A minibinder against an SCP2 sterol-binding domain

The starting design was a 72-residue minibinder that rested its first and third helices against an SCP2 sterol-binding domain-containing protein from the Terrabacteria group. All structures and binding effects described here were computed, and only experiments could confirm them.

Target sequence, possibly one domain of the protein: MTKEELSAALEEAKARAKTDGSGNDVPDLVLRILTAASGTDTVRDALKDVKAGRALLRFTDIGRAIEFQAGAGELHAEMADVKGRGPKVDATSATWLGLLSGTIKPWLAFTRGMVIARAGLTELRWLQQVAERLQKAYAE

Starting binder: QDPGIALIRRLPSLWKQFKSGEISVRTAKKLAQEAFDEYKEEVKGEEGAEENIKFMKFMKEAVFEGVSEDDN

The two are predicted to dock like this:
């Protein structure tokens, strides 16, 4: 069941964050979380009135990336080339794990330099909107 | 040069100056407020400025969330 898959992946992320928040396999766990989230009605409803957008999520300490697309009631993620084009969001694997597990607030990560967005202002507003709605959906 | 992007990048710099002890949290908040005020004046009257100003206000206030001015 997709909700059970999401809960299991989030519990693994929280456990990893307490012991070692980094590692070459962190993007695989992040992808599991995003894929499980994409299958929930709560997340689809949360993104229904968000304009569709995309960003390349880069794990700067290990050289991996995830293509992330969200909006119009949909969420899609897949492993991608770090040299992809368009808006990018850069962070270490430990920071990504903290964001996905809910231990790091997105707005603090952005404003305190834990996450660096390489995008225009419209894309930054989209990123903040998506991050807020996804964290709220995970809390339910 | 996008003034919104410039403001967004200023916030982590102020945070680092505060964490290093170079400036107090009160000074850092004052500088962030001054940068935000300059941003508001620069974009005044532009299309979409109201939404961008709300976004920037949220970010400016978020950077020092949970930091008491009495904690030196």
């Amino acid at each position: 069941m997709t909700k059970e898959e999401l809960s299991a992946a989030l519990e693994e992320a929280k456990a990893r964050a307490k012991t070692d928040g980094s590692g070459n396999d962190v993007p695989d766990l992040v992808l599991r979380i995003l894929t499980a989230a994409s299958g929930t009605d709560t997340v689809r409803d949360a993104l229904k009135d968000v304009k569709a957008g995309r960003a390349l999520l880069r794990f700067t300490d290990i050289g991996r990336a995830i293509e992330f697309q969200a909006g119009a009631g949909e969420l899609h993620a897949e492993m991608a080339d770090v040299k992809g084009r368009g808006p990018k969001v850069d962070a270490t694997s430990a920071t990504w794990l903290g964001l996905l597990s809910g231990t790091i607030k997105p707005w603090l990560a952005f404003t305190r330099g834990m996450v660096i967005a390489r995008a225009g202002l419209t894309e930054l507003r989209w990123l903040q909107q998506v991050a807020e709605r996804l964290q709220k959906a995970y809390a339910e | 040069q996008d003034p919104g992007i410039a403001l967004i990048r200023r916030l982590p710099s102020l945070w680092k100056q505060f964490k290093s002890g170079e400036i107090s949290v009160r000074t850092a908040k004052k500088l962030a407020q001054e940068a935000f005020d300059e941003y508001k004046e620069e974009v005044k009257g532009e299309e979409g400025a109201e939404e961008n100003i709300k976004f920037m206000k949220f970010m400016k206030e978020a950077v020092f969330e949970g930091v008491s001015e009495d904690d030196n």

On binder helix 1, Ile5 lay against target Gly120, Pro12 against Thr111 and Gly113, and Trp15 against Arg112. On helix 3, Asn52, Phe55 and Met56 gathered around target Leu121, with Phe55 also reaching Leu124, Arg125 and Gln128. Binder Phe58, Met59, Ala62 and Val63 together covered target Trp107, Thr111 and Gln128. In the following loop, binder Glu65 formed a salt bridge with target Lys105 and a hydrogen bond to Trp107.

The mutant E51D+F55E+M56W scored far below the starting design. It had no reliable bound position, so its contacts could not be read. Binder Phe55 and Met56 had both covered target Leu121, while Glu51 had only grazed Arg125. A charge beside the target's leucines and a bulkier neighbor could each have disrupted helix 3's fit, but the swaps were not separated.

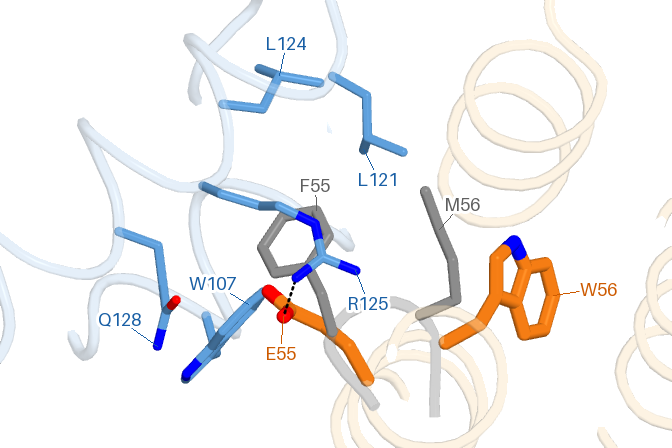
F55E and M56W near target Trp107, Leu121, Leu124, Arg125 and Gln128, with old side chains gray, new ones orange and target residues blue. These views use one predicted model apiece and draw its polar contacts as dashes; the description keeps to bonds found in a majority of the models.

I5M was predicted to bind better than the starting design. Where isoleucine on helix 1 had met only target Gly120, methionine also reached Leu121 and Leu124. The longer, flexible side chain probably covered this hydrophobic patch well enough to outweigh a lost contact between binder Met59 and target Gln128. This mutant became the current lead.

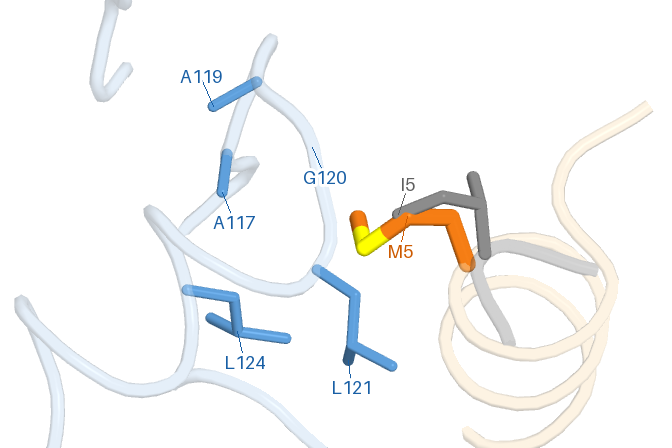
I5M beside target Gly120, Leu121 and Leu124.

W15F was predicted to be very damaging and was dropped. Both rings lay against target Arg112 from helix 1, so a lost contact did not explain the result. Tryptophan's larger, more electron-rich face may make a better partner for arginine.

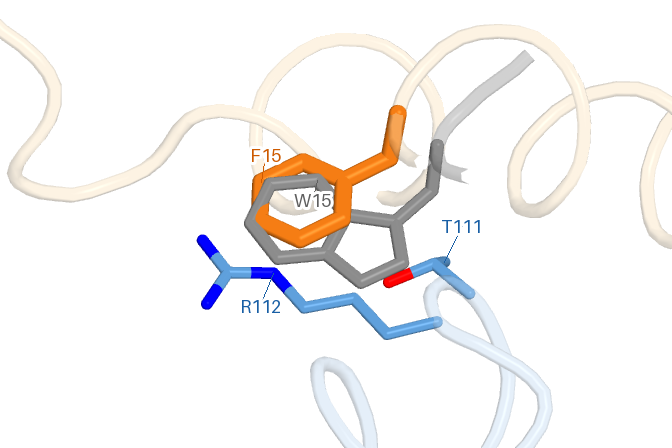
W15F beside target Thr111 and Arg112.

G4W+R9V+F58L scored below the current lead. The new Trp4 on helix 1 settled on target Gly120 and Leu121, while binder Met5 lost those residues and Leu124, suggesting competition for one patch. Val9 gave up arginine's faint contact with target Ala119, and Leu58 still met Trp107. No single swap could be blamed.

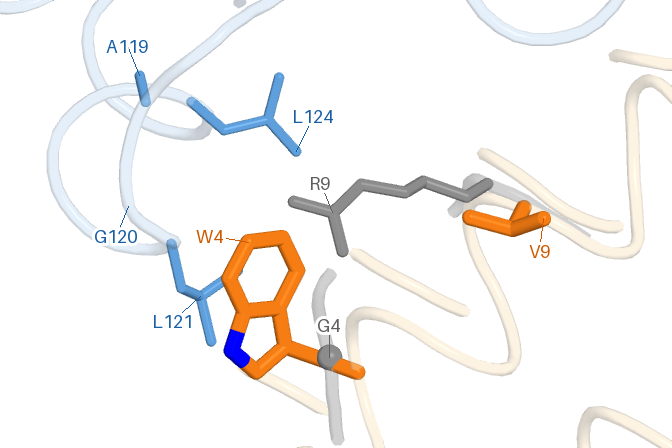
G4W and R9V near target Ala119, Gly120, Leu121 and Leu124.

G4F was predicted to diminish binding sharply. Glycine had hardly reached target Leu121, whereas phenylalanine contacted both Leu121 and Leu124. Binder Ile8 gained target Phe110, but Met5 lost Gly120 and Leu121, and binder Leu11 lost Thr111. Once more, a ring at position 4 seemed to displace a useful neighbor.

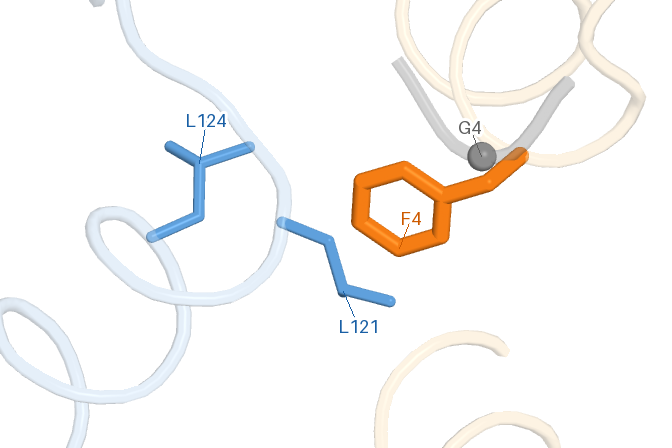
G4F beside target Leu121 and Leu124.

F55L scored far below the current lead. Phenylalanine on helix 3 had spanned target Leu121, Leu124, Arg125 and Gln128, and leucine retained only Arg125. Binder Leu11, Pro12 and Met59 also lost contacts, although Ile8 gained target Phe110. Hydrophobicity alone was apparently insufficient without the reach of a ring.

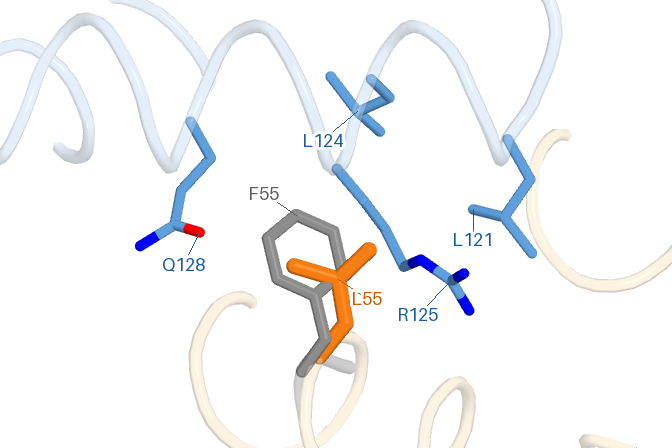
F55L among target Leu121, Leu124, Arg125 and Gln128.

P12L was predicted to bind worse. In the current lead, proline fitted against target Thr111, Arg112 and Gly113, where a helix ends, but leucine touched only Thr111. Contacts shifted elsewhere too, with binder Ile8 trading target Leu124 for Phe110 and binder Met59 leaving Trp107. The bulkier side chain may have changed how the helices sat.

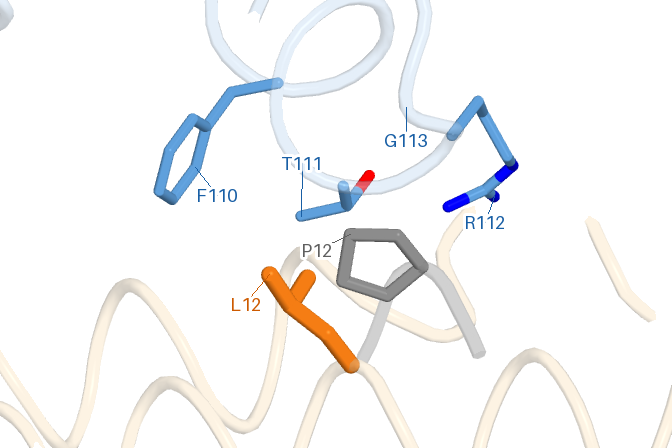
P12L near target Phe110, Thr111, Arg112 and Gly113.

F55Y was predicted to boost binding. Tyrosine preserved the ring's contacts with target Leu121, Leu124, Arg125 and Gln128 and added a hydrogen bond to Gln128, which binder Met59 also touched again. A ring with a polar tip plausibly suited this boundary between leucines and polar side chains. The current lead now carried I5M+F55Y.

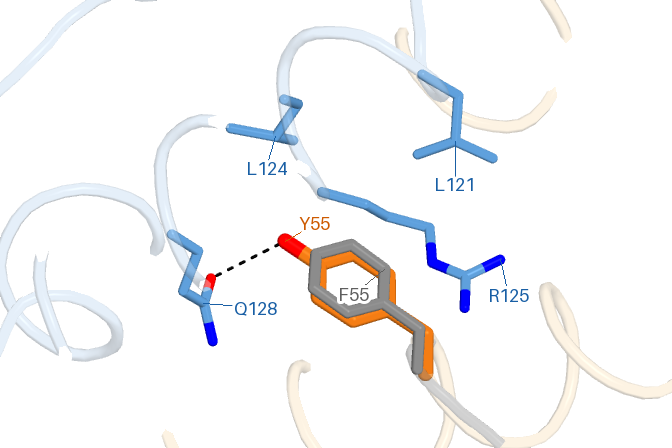
F55Y among target Leu121, Leu124, Arg125 and Gln128.

W15D+Y55N+F58W was predicted to be severely damaging, and no dependable placement on the target emerged. The mutant removed the rings that had covered target Arg112 and the Leu121 patch, and enlarged the one against Trp107. The outcome agreed with the earlier sensitivity of binder positions 15 and 55, but left the effect of Trp58 unknown.

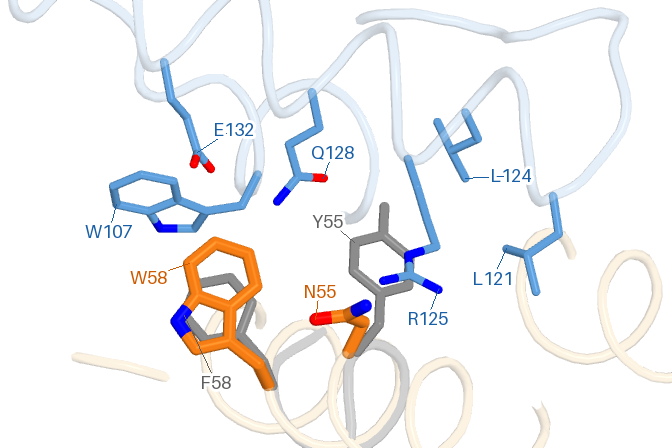
Y55N and F58W laid onto the earlier design's pose, near target Trp107, Leu121, Leu124, Arg125 and Gln128.

S68P was predicted to be tolerated, scoring about level with the current lead, and was not kept. Neither serine nor proline at this binder loop position made lasting contact with the target, which probably explained the indifference.

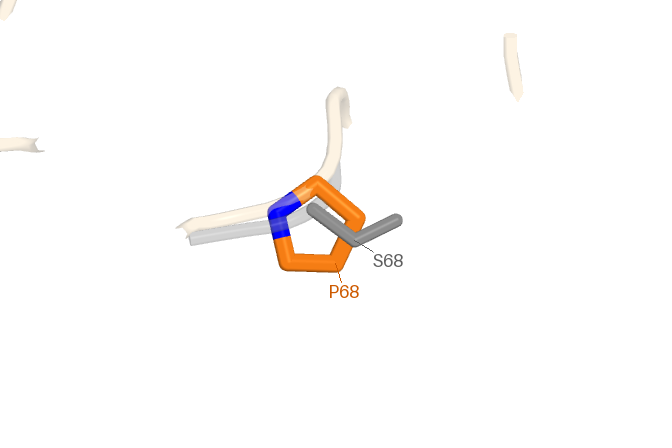
S68P, with no target residue close enough to draw.

A6E also scored about the same and was not carried forward. This helix 1 position stayed out of the interface before and after the swap, so the added charge had no evident partner on the target.

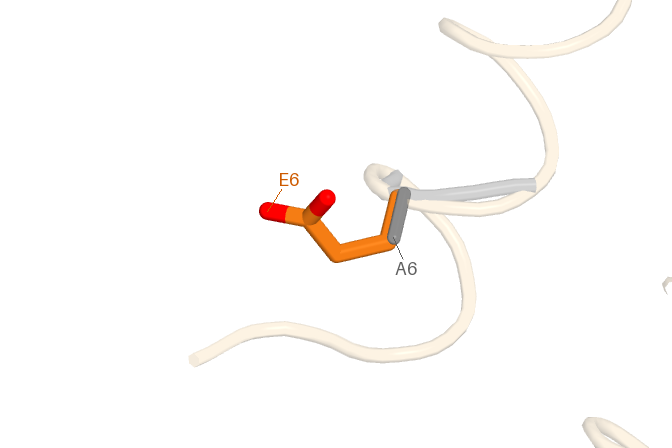
A6E, with no target residue within drawing range.

L11Y+P12A+Y55F scored below the current lead. Binder Tyr11 only brushed target Thr111, against which leucine had rested. Ala12 made a backbone-to-backbone hydrogen bond with Thr111 and kept Arg112 but lost Gly113, while binder Met59 gained Phe110. Phe55 gave up the hydrogen bond to target Gln128. Undoing the earlier gain at position 55 probably contributed, though the other swaps may have too.

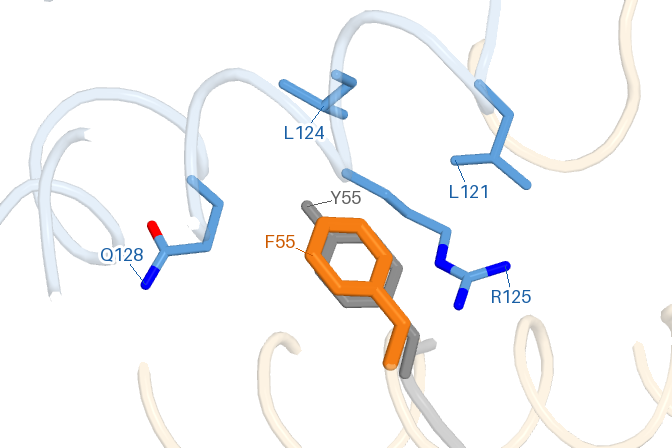
Y55F among target Leu121, Leu124, Arg125 and Gln128.

E65K was predicted to bind much worse. The binder loop kept its backbone hydrogen bond to target Arg112, but lost the salt bridge with Lys105 and the hydrogen bond to Trp107. Lysine cannot accept such a bond, and its positive charge was probably unwelcome near Lys105 and Arg112.

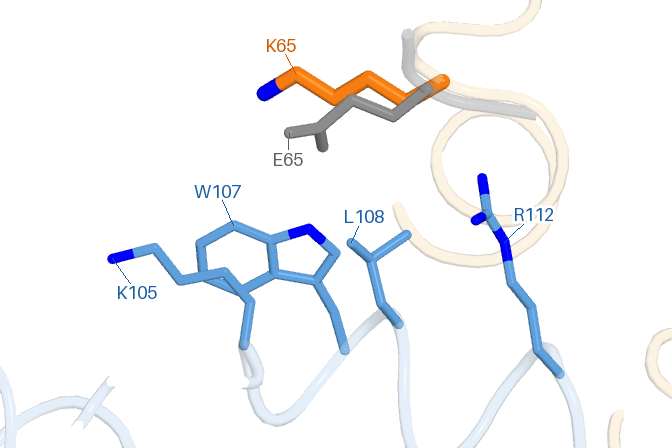
E65K near target Lys105, Trp107, Leu108 and Arg112.

P12N+G45D+E51D was predicted to be advantageous. Where proline had offered only packing, binder Asn12 hydrogen-bonded to the backbone of target Phe110 and Thr111, added a backbone-to-backbone bond with Thr111, and stayed against Gly113. Helix ends often expose carbonyls that an amide can satisfy. Binder Asp51 formed a salt bridge with target Arg125, which glutamate had only grazed, while Asp45 lay in a loop outside the interface and Leu11 lost target Thr111. Credit could not be assigned from this mutant alone, and all three swaps joined the current lead.

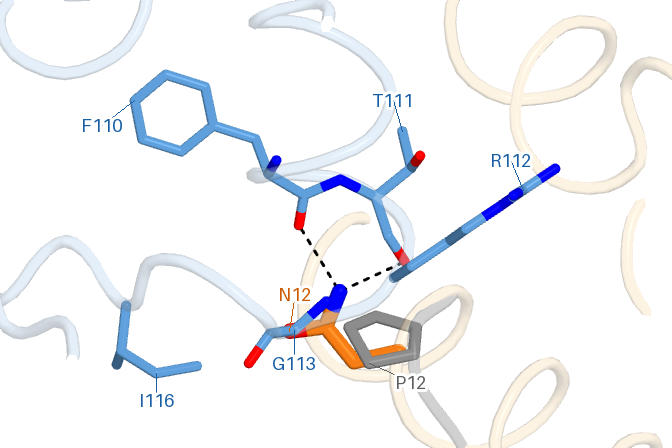
P12N near target Phe110, Thr111, Arg112, Gly113 and Ile116.

W15M scored far below the current lead. Methionine still touched target Arg112, but binder Lys19 now sat close to that like charge. Binder Asn12 lost its backbone-to-backbone bond and its contact with Gly113, and Asp51 lost its salt bridge. Taken with W15F, this suggested that the broad tryptophan ring supplied something that merely touching the arginine did not.

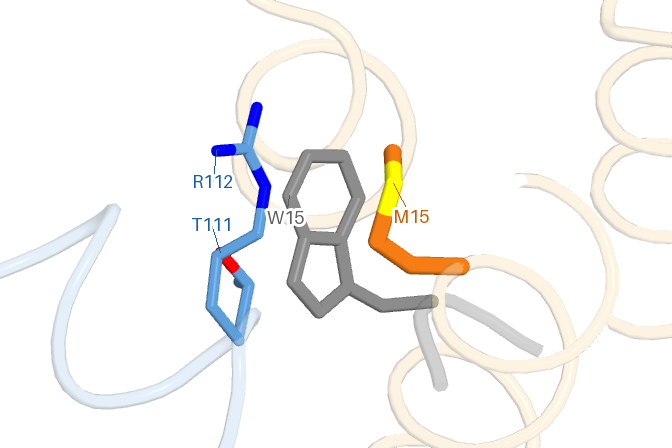
W15M beside target Thr111 and Arg112.

N12E was predicted to diminish binding. Glutamate retained the backbone-to-backbone bond with target Thr111 and the contact with Gly113, but not the side-chain bonds to Phe110 and Thr111, presumably because a carboxylate has no hydrogen to donate. Binder Arg9 gained a bond to the backbone of target Ala117, while Tyr55 slipped off Leu124.

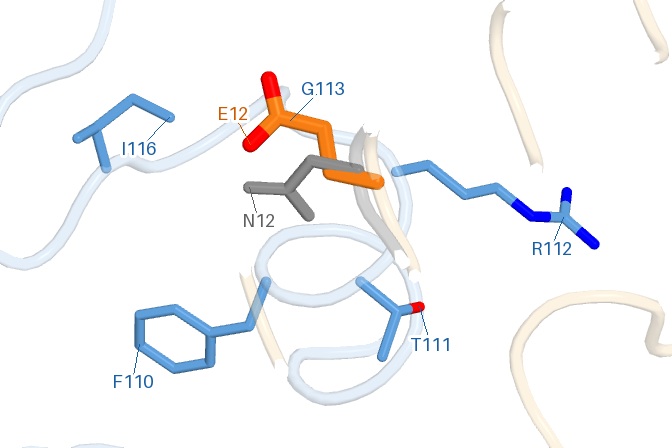
N12E near target Phe110, Thr111, Arg112, Gly113 and Ile116.

D51E was predicted to be tolerated, with no clear change, and Asp51 stayed. Restoring glutamate on helix 3 reduced the salt bridge with target Arg125 to a glancing touch, so that bridge appeared to be worth little. This pointed to Asn12 as the likelier source of the earlier gain, although G45D was never tested alone.

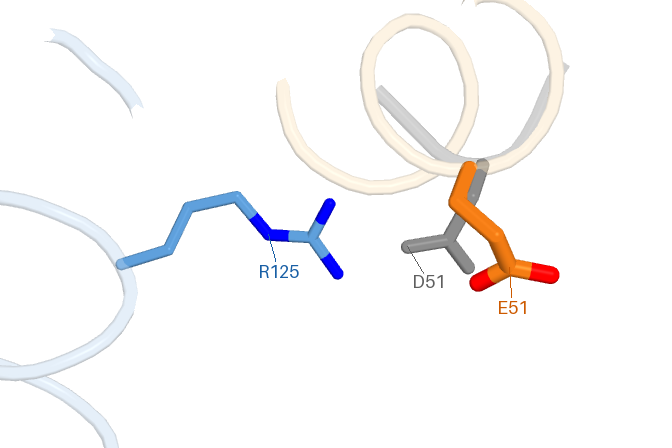
D51E beside target Arg125.

N12Y scored below the current lead. Tyrosine leaned on target Arg112 and Gly113 but made none of asparagine's hydrogen bonds. Binder Asp51 also lost its salt bridge, and Tyr55 lost target Leu124. As with leucine, bulk seemed a poor match for this helix end.

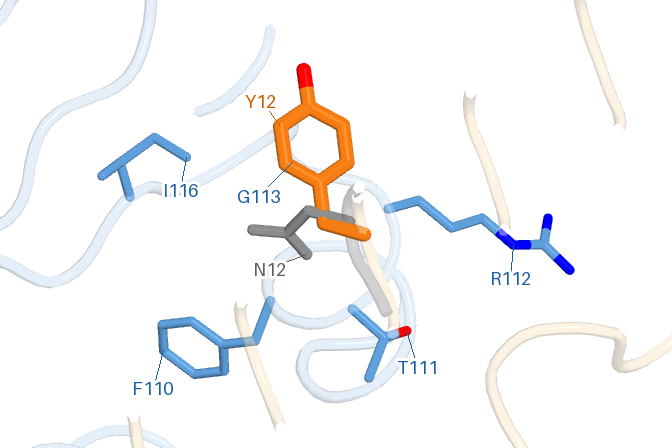
N12Y near target Phe110, Thr111, Arg112, Gly113 and Ile116.

N12G+V63Q+E65Y was predicted to bind far worse. Binder Gly12 kept only the backbone-to-backbone bond with target Thr111. Gln63 preserved valine's contacts and added a hydrogen bond to the Thr111 backbone, and binder Met5 gained Ala117. Tyr65 lay against target Trp107 but surrendered the hydrogen bond to it and the salt bridge with Lys105. The polar losses at positions 12 and 65 were likely causes, and V63Q could not be judged separately.

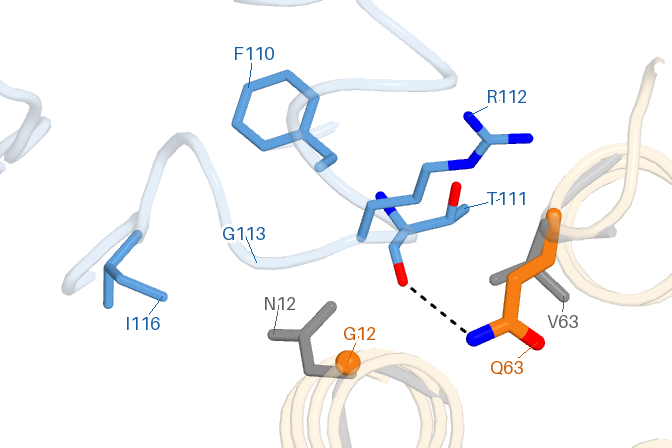
N12G and V63Q near target Phe110, Thr111, Arg112, Gly113 and Ile116.

The best design overall carried I5M+P12N+G45D+E51D+F55Y. It was predicted to bind far better than the starting design, with a confidently modelled interface.

Final binder: QDPGMALIRRLNSLWKQFKSGEISVRTAKKLAQEAFDEYKEEVKDEEGAEDNIKYMKFMKEAVFEGVSEDDN

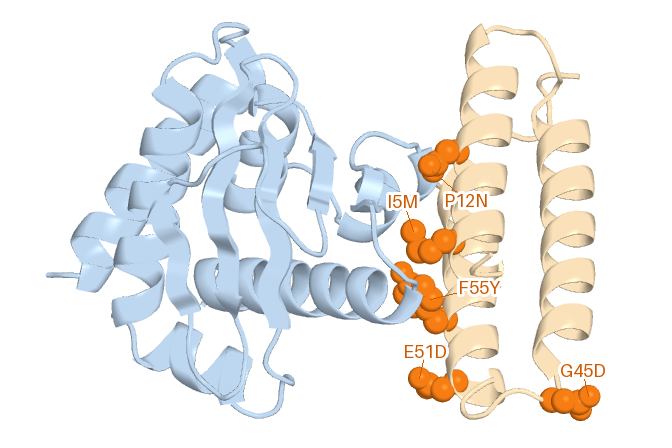
The final complex, with the target pale blue, the binder pale orange and side chains that differ from the start as orange spheres.

Around target Leu121 and Leu124, the predictions favored a long, flexible hydrophobic side chain at binder position 5 and an aromatic ring at 55, with methionine and tyrosine the best tried and tyrosine also bonding to Gln128. At the target helix end around Phe110 to Gly113, they favored asparagine at 12, a compact hydrogen-bond donor, and tryptophan at 15 against Arg112. Glutamate was preferred at 65, facing target Lys105 and Trp107. Binder Phe58, Met59, Ala62 and Val63 provided nonpolar cover for target Trp107 and Thr111, though none was varied alone.

The predictions disfavored large rings at binder position 4, smaller replacements for Trp15, non-aromatic residues at 55, bulky or acidic residues at 12, and a positive charge at 65. The single swaps tried at positions 6, 51 and 68 made little computed difference.